A lysine on one helix of the target, a helix-turn-helix transcriptional regulator from Pseudomonas, was the most distinctive residue of the binding site, since both chains of the starting antibody Fv converged on it. All structures and binding effects described here were predicted by computation, and none is an experimental finding.

The target sequence was: MPTIAVRLKIERKRLELTQAEMAERCGISREIWCRYEQGKGLPGSEVLQAFLKAGGNVHFVLSGESPAEETLLIERFRACPKVLQDAILRALKTEH

The starting design was: VH: QVQLVQSGAEVKKPGASVKVSCETSGYDFTFYELSWVRQAPGHGLEWMGWIIAYYSLKNYAQKLQGRVTMTTDTSTSTAYMELRSLRSDDTAVYYCARENEATSVRDYWGQGTLVTVSS VL: DIQMTQSPSSVSASVGDRVTITCRASQGDDYFLAWFQHKPGKAPKLLIYAADKLQSGVPSRFSGSGSGTDFTLTISSLQPEDFATYYCQQDDDSSLTFGQGTRLEIK

Here is the predicted structure of the unmutated complex.
């Protein structure tokens, strides 16, 4: 299983943020954020709260458990136009 | 021990496609960033893109957008780089490289794959 | 779009010489710089990371320095195995950029 540090990096890259941009949103320096991603420190609750507000999946970061594919599917589905949503639901139809 | 083993050399004609594989071992393939880098004869190293299997996260060099596709197969811990619409200036040695999370740099490299594009 | 310019493009030197290679980045804030050695037929080899930190297993004759936009790789006493091409590399967190390379040749 990957570490908290690795999961922080994955979530930041999923959000398409640079280390500098994420650090700014968390109210810390880029150097401090970089150390978190290298496993040379652990973010405190204030940093994790800011990370959550930026769209980070704190549950995944802390526990390593995330139905990532399900989460992304739901998020992307909700962002689709209705006509595409209906097409996706038809494609996923189960005949059992 | 981390190892990256690439597929063998290929000879292609202009307009064709090539798919280079990078089979990994010794680490958890799903969660670590893997980059592709190439070097044409007489030229320097050129970054092509990176991929993380988890969430299928990827970013391609702007120069190669539209011609490159990077994919993974987590069941075999293998990454792939496909380059389409080949031109003679795509002749190069292609490398895969894994990021070391403690240093944030690529210190594990595959042996390289020579792709020759000639008419 | 960060650009990395190395100088010189090539160096002729003798065993025992001190060699200095420089790298200039077009944007110098908030990135980590690495130096690689590349020999024909071999994968690039990491020498220096975070501008001045020596990679494990790399001889202490290699050193890195610099800050902002200007960085230097120094080989304090050149050995026969050091003839290669050297690249600086920047990670801007979205992408990687390599310098154009410096070829170090035997005199």
């Amino acid at each position: 299983m990957p570490t908290i540090a690795v999961r922080l990096k994955i979530e930041r890259k999923r959000l398409e943020l640079t280390q500098a941009e994420m650090a700014e949103r968390c109210g810390i320096s880029r150097e401090i954020w970089c150390r978190y991603e290298q496993g040379k420190g652990l973010p405190g609750s204030e940093v994790l709260q800011a990370f959550l507000k930026a769209g980070g999946n704190v549950h995944f970061v802390l526990s390593g458990e995330s139905p990532a594919e399900e989460t992304l599917l739901i998020e992307r589905f909700r962002a689709c136009p209705k006509v595409l949503q209906d097409a996706i639901l038809r494609a996923l139809k189960t005949e059992h | 021990q981390v190892q990256l083993v690439q597929s063998g050399a290929e000879v292609k004609k202009p307009g064709a496609s090539v798919k280079v594989s990078c089979e990994t071992s010794g680490y958890d393939f799903t969660f670590y960033e893997l980059s592709w880098v190439r070097q044409a004869p007489g030229h320097g190293l050129e970054w092509m893109g990176w991929i993380i299997a988890y969430y299928s996260l990827k970013n391609y060099a702007q120069k190669l957008q539209g011609r490159v596709t990077m994919t993974t197969d987590t069941s075999t811990s293998t990454a792939y780089m496909e380059l389409r619409s080949l031109r003679s200036d795509d002749t190069a040695v292609y490398y895969c490289a894994r990021e070391n999370e403690a240093t944030s740099v690529r210190d594990y490299w595959g042996q390289g794959t020579l792709v020759t594009v000639s008419s | 779009d960060i650009q990395m310019t190395q100088s010189p493009s090539s160096v002729s030197a003798s065993v025992g010489d001190r060699v200095t290679i420089t790298c200039r980045a077009s944007q110098g804030d908030d990135y980590f710089l690495a130096w690689f050695q590349h020999k024909p037929g071999k994968a690039p080899k990491l020498l220096i990371y975070a501008a001045d930190k020596l990679q494990s297993g790399v001889p202490s004759r290699f050193s890195g320095s610099g800050s902002g936009t200007d960085f230097t790789l120094t080989i304090s006493s050149l050995q026969p195995e050091d003839f290669a091409t050297y690249y600086c590399q920047q990670d801007d967190d979205s992408s990687l950029t390599f310098g154009q390379g410096t070829r170090l040749e035997i005199k």

Residues are numbered sequentially along each chain, without an antibody numbering scheme. Binder residues carry the prefix VH or VL, and those without one belong to the target.

In the starting model, that lysine, Lys13, formed a salt bridge with VH Glu33, lay against VH Trp50 and VH Leu57, and hydrogen-bonded to the backbone of VL Asp93. Nearby, Lys9 paired with VH Glu99 and Arg12 with VL Asp93. Aromatic residues of CDR-H1 and CDR-H2 covered a nonpolar patch of Pro2, Val6, Ile10 and Phe60, while CDR-H3 reached Gln38 and Lys40. Each variant was made from, and compared with, the best design so far, termed the incumbent.

The first variant, VL F32Y/D93Y, was predicted to bind more weakly than the starting design. In CDR-L1, VL Tyr32 still touched Arg30 but no longer Cys34. In CDR-L3, VL Tyr93 rested against Lys9, Arg12 and Gln19 at the expense of the Arg12 salt bridge, and VH Arg106 came close to the similarly charged Lys13. Poorer charge balance may have contributed, although the replacements were not separated.

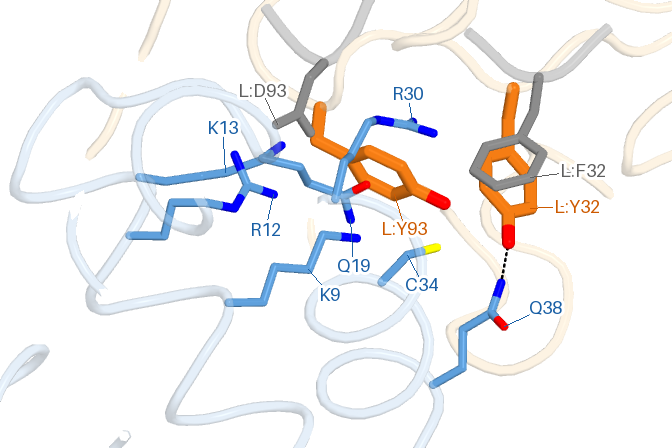
VL F32Y/D93Y beside Arg12, Gln19, Arg30 and Cys34, with old side chains in gray, new ones in orange and target residues in blue. In every panel, a dashed line is a polar contact in that particular model; the description keeps to bonds found in a majority of the models.

VH A102I/T103N left predicted binding about the same and was not retained. In CDR-H3, VH Ile102 exchanged a backbone hydrogen bond to Lys40 for contact with Gln38, while VH Asn103 found no lasting partner. VL Tyr31 also met Gln38, but the hydrogen bond from VH Ser104 to that residue disappeared, along with VL contacts to Cys34 and Thr18. Gains and losses plausibly cancelled.

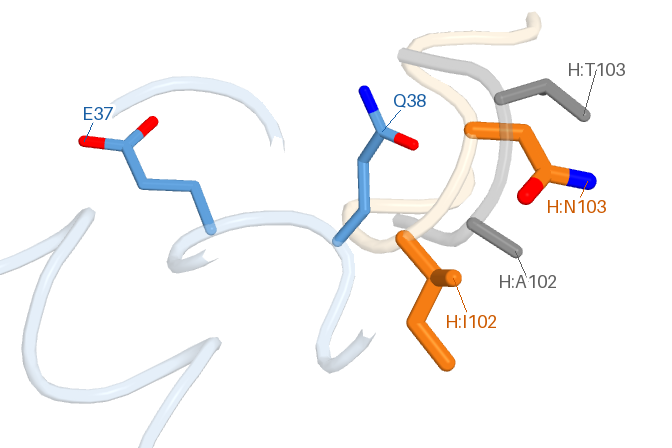
VH A102I/T103N with Glu37 and Gln38.

The calculation disfavored VH D28N/L57I. VH position 28 only grazed the target's N-terminus with either side chain, and VH Ile57 lay against Lys13 and Arg14 as the leucine had. The hydrogen bond between VH Ser104 and Gln38 was lost, but the local contacts offered little explanation.

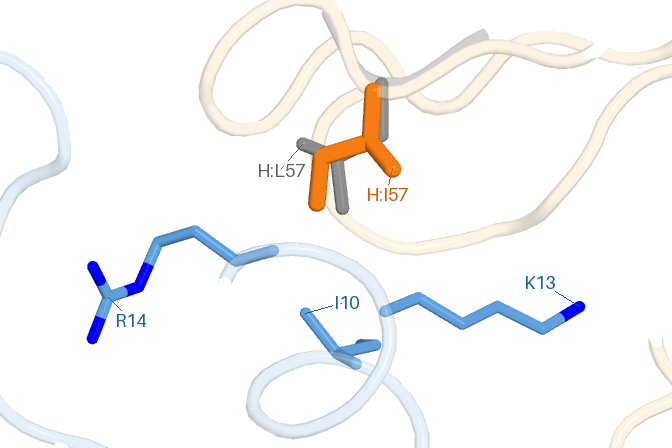
VH L57I with Ile10, Lys13 and Arg14.

For VL D93G the predicted effect was positive, and this variant became the incumbent. Glycine gave up the Arg12 salt bridge, yet its backbone hydrogen-bonded to both Arg12 and Lys13. The neighboring VL Asp92 gained a main-chain hydrogen bond with the backbone of Gln19, and VL Tyr31 gained packing and a hydrogen bond at Gln38. Removing the side chain probably let CDR-L3 settle into a backbone fit worth more than the ion pair.

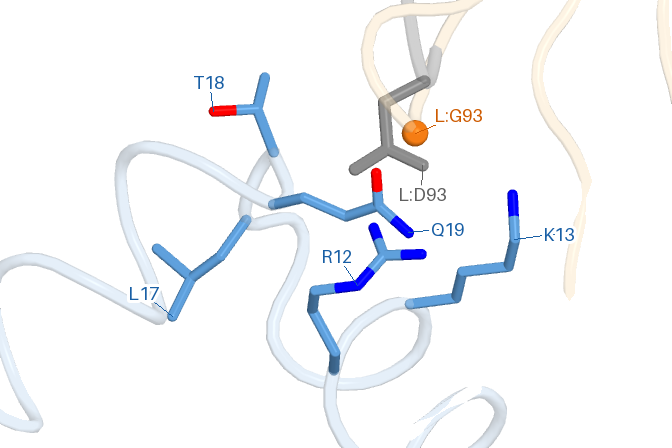
VL D93G with Arg12, Lys13, Thr18 and Gln19.

VH F31R/VL Y31D was strongly disfavored by the calculation. VH Phe31 had covered Pro2 and Ile10, whereas the arginine scarcely reached Pro2, and VH Tyr32 and VH Tyr54 also lost their hold on the nonpolar patch. VL Tyr31 had contacted Glu31, Cys34 and Gln38; the aspartate instead placed a negative charge near Glu31. Each replacement substituted a poorly matched charge for an aromatic surface, so either could have driven the decline.

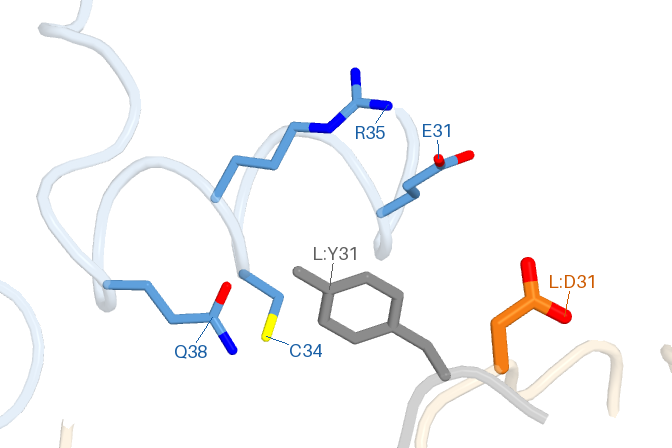
VL Y31D with Glu31, Cys34 and Gln38.

The predicted effect of VH E101V was neutral, and the incumbent stood. The CDR-H3 glutamate had only skirted Val6, Glu37 and Gln38. Valine made a nonpolar contact with Val6, a reasonable chemical match that was apparently too small to matter in this background.

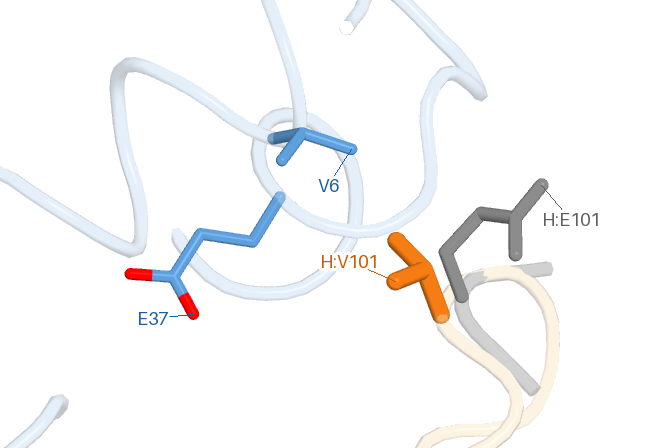
VH E101V with Val6 and Glu37.

With VH Y55R/VL G93M, the design was predicted to bind more weakly. In CDR-H2, VH Arg55 lost the tyrosine's contact with Ile10 and formed a salt bridge with Glu75, while remaining against the positively charged Arg14. VL Met93 touched Gln19 but lacked the glycine's backbone bonds to Arg12 and Lys13. The CDR-H3 hydrogen bonds to Gln38 and Lys40 also disappeared. The lost backbone fit was a plausible cause, though this pairing could not establish it.

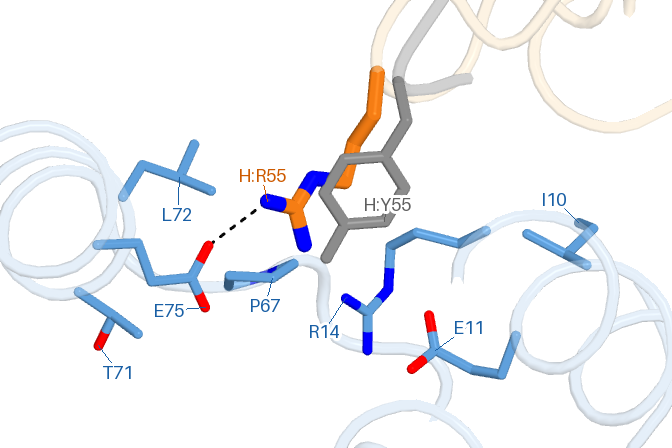
VH Y55R with Ile10, Arg14 and Glu75.

VH F31L/VL G93W had a strongly negative predicted effect. The smaller VH Leu31 kept Ile10 but released Pro2. VL Trp93 lay on Leu17 and Thr18 without the backbone bonds to Arg12 and Lys13, and those from VL Asp91 to Arg30 and VL Asp92 to Gln19 were lost too. The bulky indole probably displaced the loop, with thinner coverage of the nonpolar patch perhaps adding to the cost.

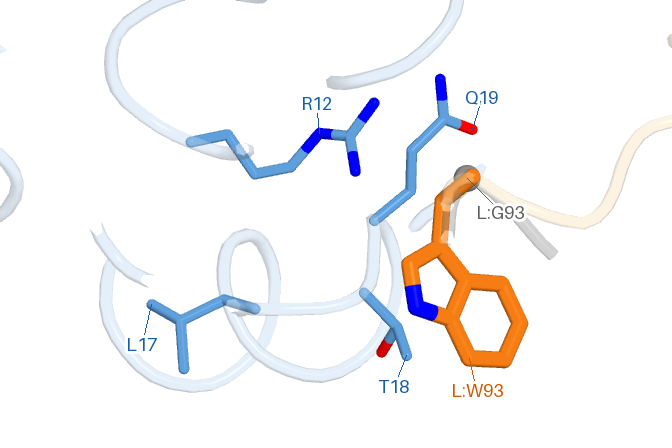
VL G93W with Arg12, Leu17, Thr18 and Gln19.

VH F31Y/VL S94L was predicted to bind more tightly, and both replacements were carried forward. VH Tyr31 preserved the aromatic contact with Pro2 and Ile10. Where VL Ser94 had hardly reached the target, leucine settled against Lys13, Glu16, Leu17 and Thr18. Even charged and polar residues offer aliphatic carbons for packing, so the leucine seemed the likelier source of the gain, although it was not tested alone.

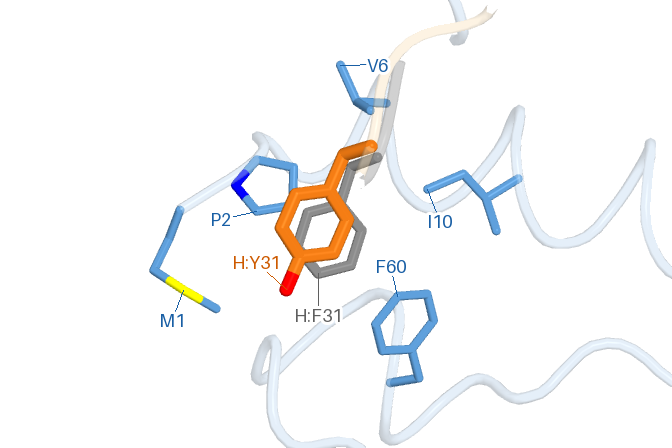
VH F31Y with Pro2, Val6, Ile10 and Phe60.

The calculation favored VH Y55R/E101V, which became the new incumbent. VH Tyr55 had by now been touching only Arg14; arginine kept that contact, despite the like charge, and added the salt bridge to Glu75. VH Val101 met Val6 and Gln38 in place of a largely idle glutamate. Valine alone had earlier been neutral, and arginine had been disfavored alongside VL Met93. This suggested that the methionine had been the liability, but with the background also changed, neither replacement could take sole credit here.

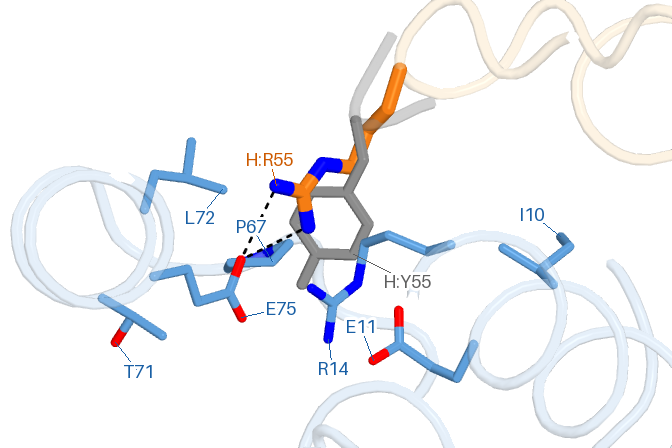
VH Y55R with Arg14, Leu72 and Glu75.

VH E33N/VL L94D was predicted to bind far more weakly. No reliable bound arrangement emerged, so the new contacts could not be described. The variant removed both the carboxylate that paired with Lys13 and the leucine that lay against it, and may have brought a negative charge near Glu16, but this account remained conjecture.

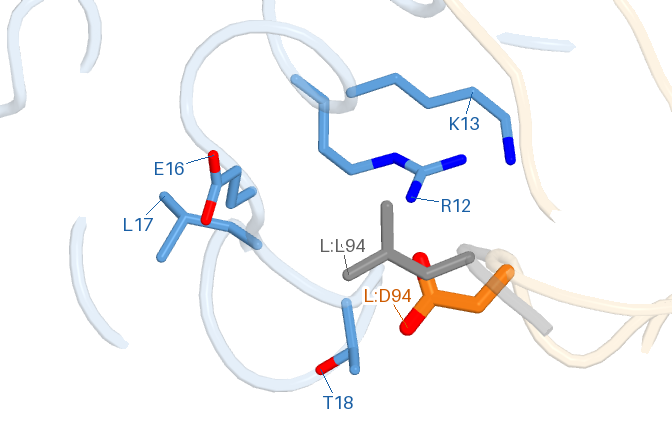
VL L94D with Lys13, Glu16, Leu17 and Thr18.

VH A102T made no appreciable difference to predicted binding and was set aside. Threonine kept the alanine's hydrogen bond to Lys40. Because that bond came from the backbone and the larger side chain added no contact, there was presumably little to gain.

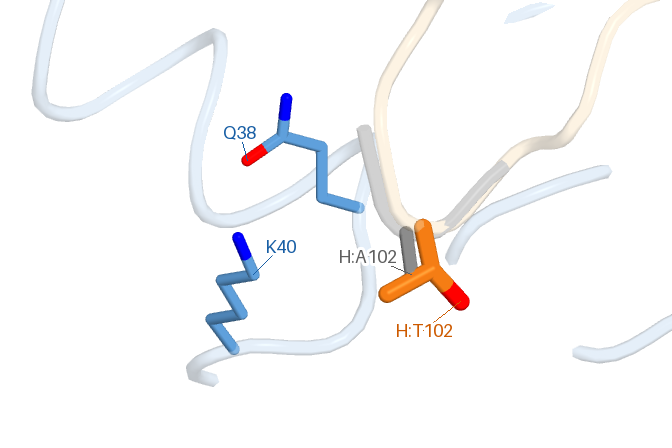
VH A102T with Gln38 and Lys40.

For VH Y31V/VL D91N the predicted effect was negative. VH Val31 retained Pro2 and Ile10 and added Val6, while VL Asn91 made a backbone hydrogen bond to Arg30 where the aspartate had only brushed Gln19. These contacts did not explain the result. Valine may have buried less surface than the ring, or the lost negative charge may have mattered beside a basic site.

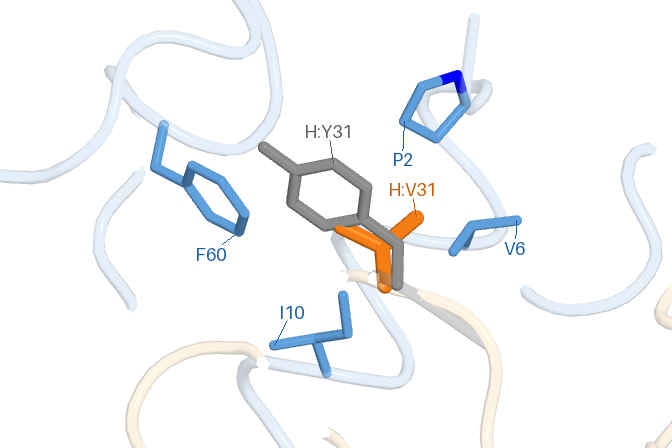
VH Y31V with Pro2, Val6 and Ile10.

The calculation was indifferent to VH D28K, leaving the incumbent in place. Aspartate had made only glancing contact with Met1 and Pro2, and lysine did likewise with Met1. Tolerance of a charge reversal suggested that this CDR-H1 position lay outside the working interface.

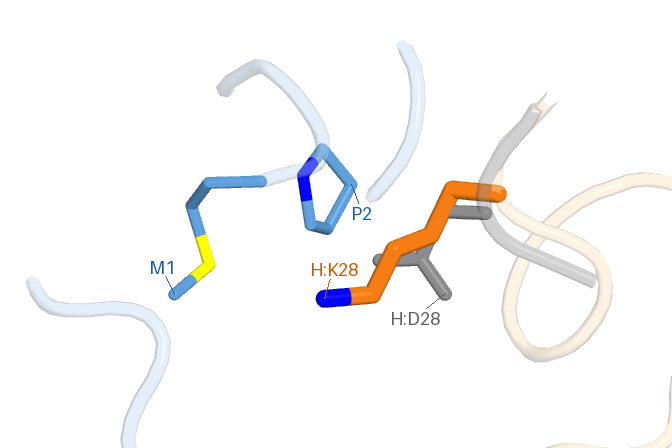
VH D28K with Met1 and Pro2.

VL G93D, a return to the starting residue, was disfavored by the calculation. The salt bridge to Arg12 reappeared, but the backbone bond to that residue was lost. So were the bonds from VL Asp92 to Gln19 and VH Ala102 to Lys40, and the contact of VL Leu94 with Lys13. Glycine had thus outperformed aspartate as a single replacement in both directions, supporting the inference that loop fit outweighed charge pairing here.

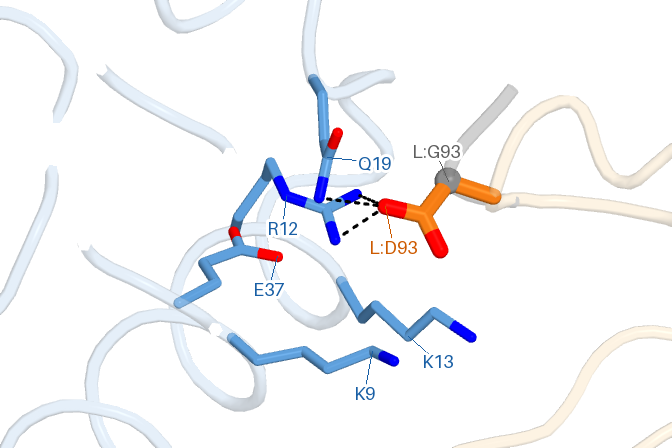
VL G93D with Arg12, Lys13 and Gln19.

VH Y31W/S104N was predicted to bind about as tightly as the incumbent and was not adopted. VH Trp31 extended the ring's coverage from Pro2 and Ile10 to Phe60, and VH Asn104 kept the hydrogen bond to Gln38 while also resting against it. However, VH Val101 left Gln38 and VH Ala102 lost its bond to Lys40, which may have offset these additions.

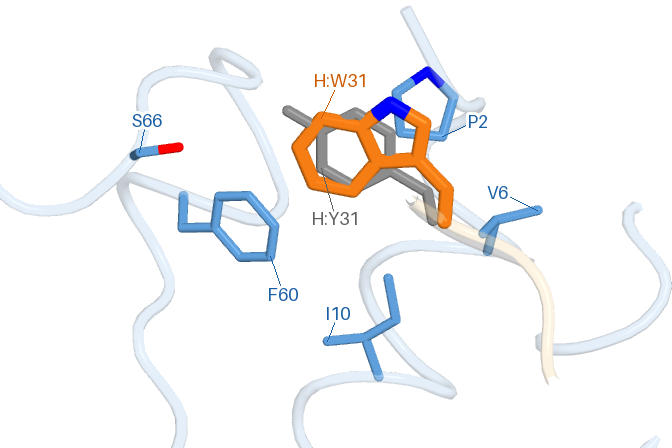
VH Y31W with Pro2, Ile10 and Phe60.

The best design overall therefore combined VH F31Y/Y55R/E101V with VL D93G/S94L. It was predicted to bind far more tightly than the starting design, with a confidently modelled interface.

Its sequence was: VH: QVQLVQSGAEVKKPGASVKVSCETSGYDFTYYELSWVRQAPGHGLEWMGWIIAYRSLKNYAQKLQGRVTMTTDTSTSTAYMELRSLRSDDTAVYYCARENVATSVRDYWGQGTLVTVSS VL: DIQMTQSPSSVSASVGDRVTITCRASQGDDYFLAWFQHKPGKAPKLLIYAADKLQSGVPSRFSGSGSGTDFTLTISSLQPEDFATYYCQQDDGLSLTFGQGTRLEIK

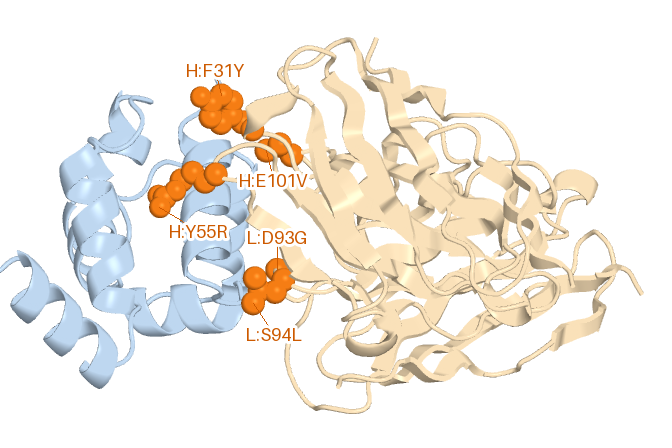
The whole final complex, with the target in pale blue, the binder in pale orange and side chains that differ from the start as orange spheres.

Taken together, the predictions favored a binder that covered the target's nonpolar patch with aromatic rings at VH positions 31, 32 and 54, and met Lys13 and Lys9 with carboxylates at VH positions 33 and 99, although several of these were never varied. In CDR-L3 they favored glycine at VL position 93, which allowed backbone bonds from the loop to Arg12, Lys13 and Gln19, followed by leucine against Lys13 and the Glu16 to Thr18 stretch. VH Arg55, reaching Glu75, was favored in combination with VH Val101 on Val6. The features to avoid, mostly inferred from paired replacements, were a side chain at VL position 93, a nonaromatic residue at VH position 31, an acid at VL position 31 or 94, and loss of the acidic partner of Lys13.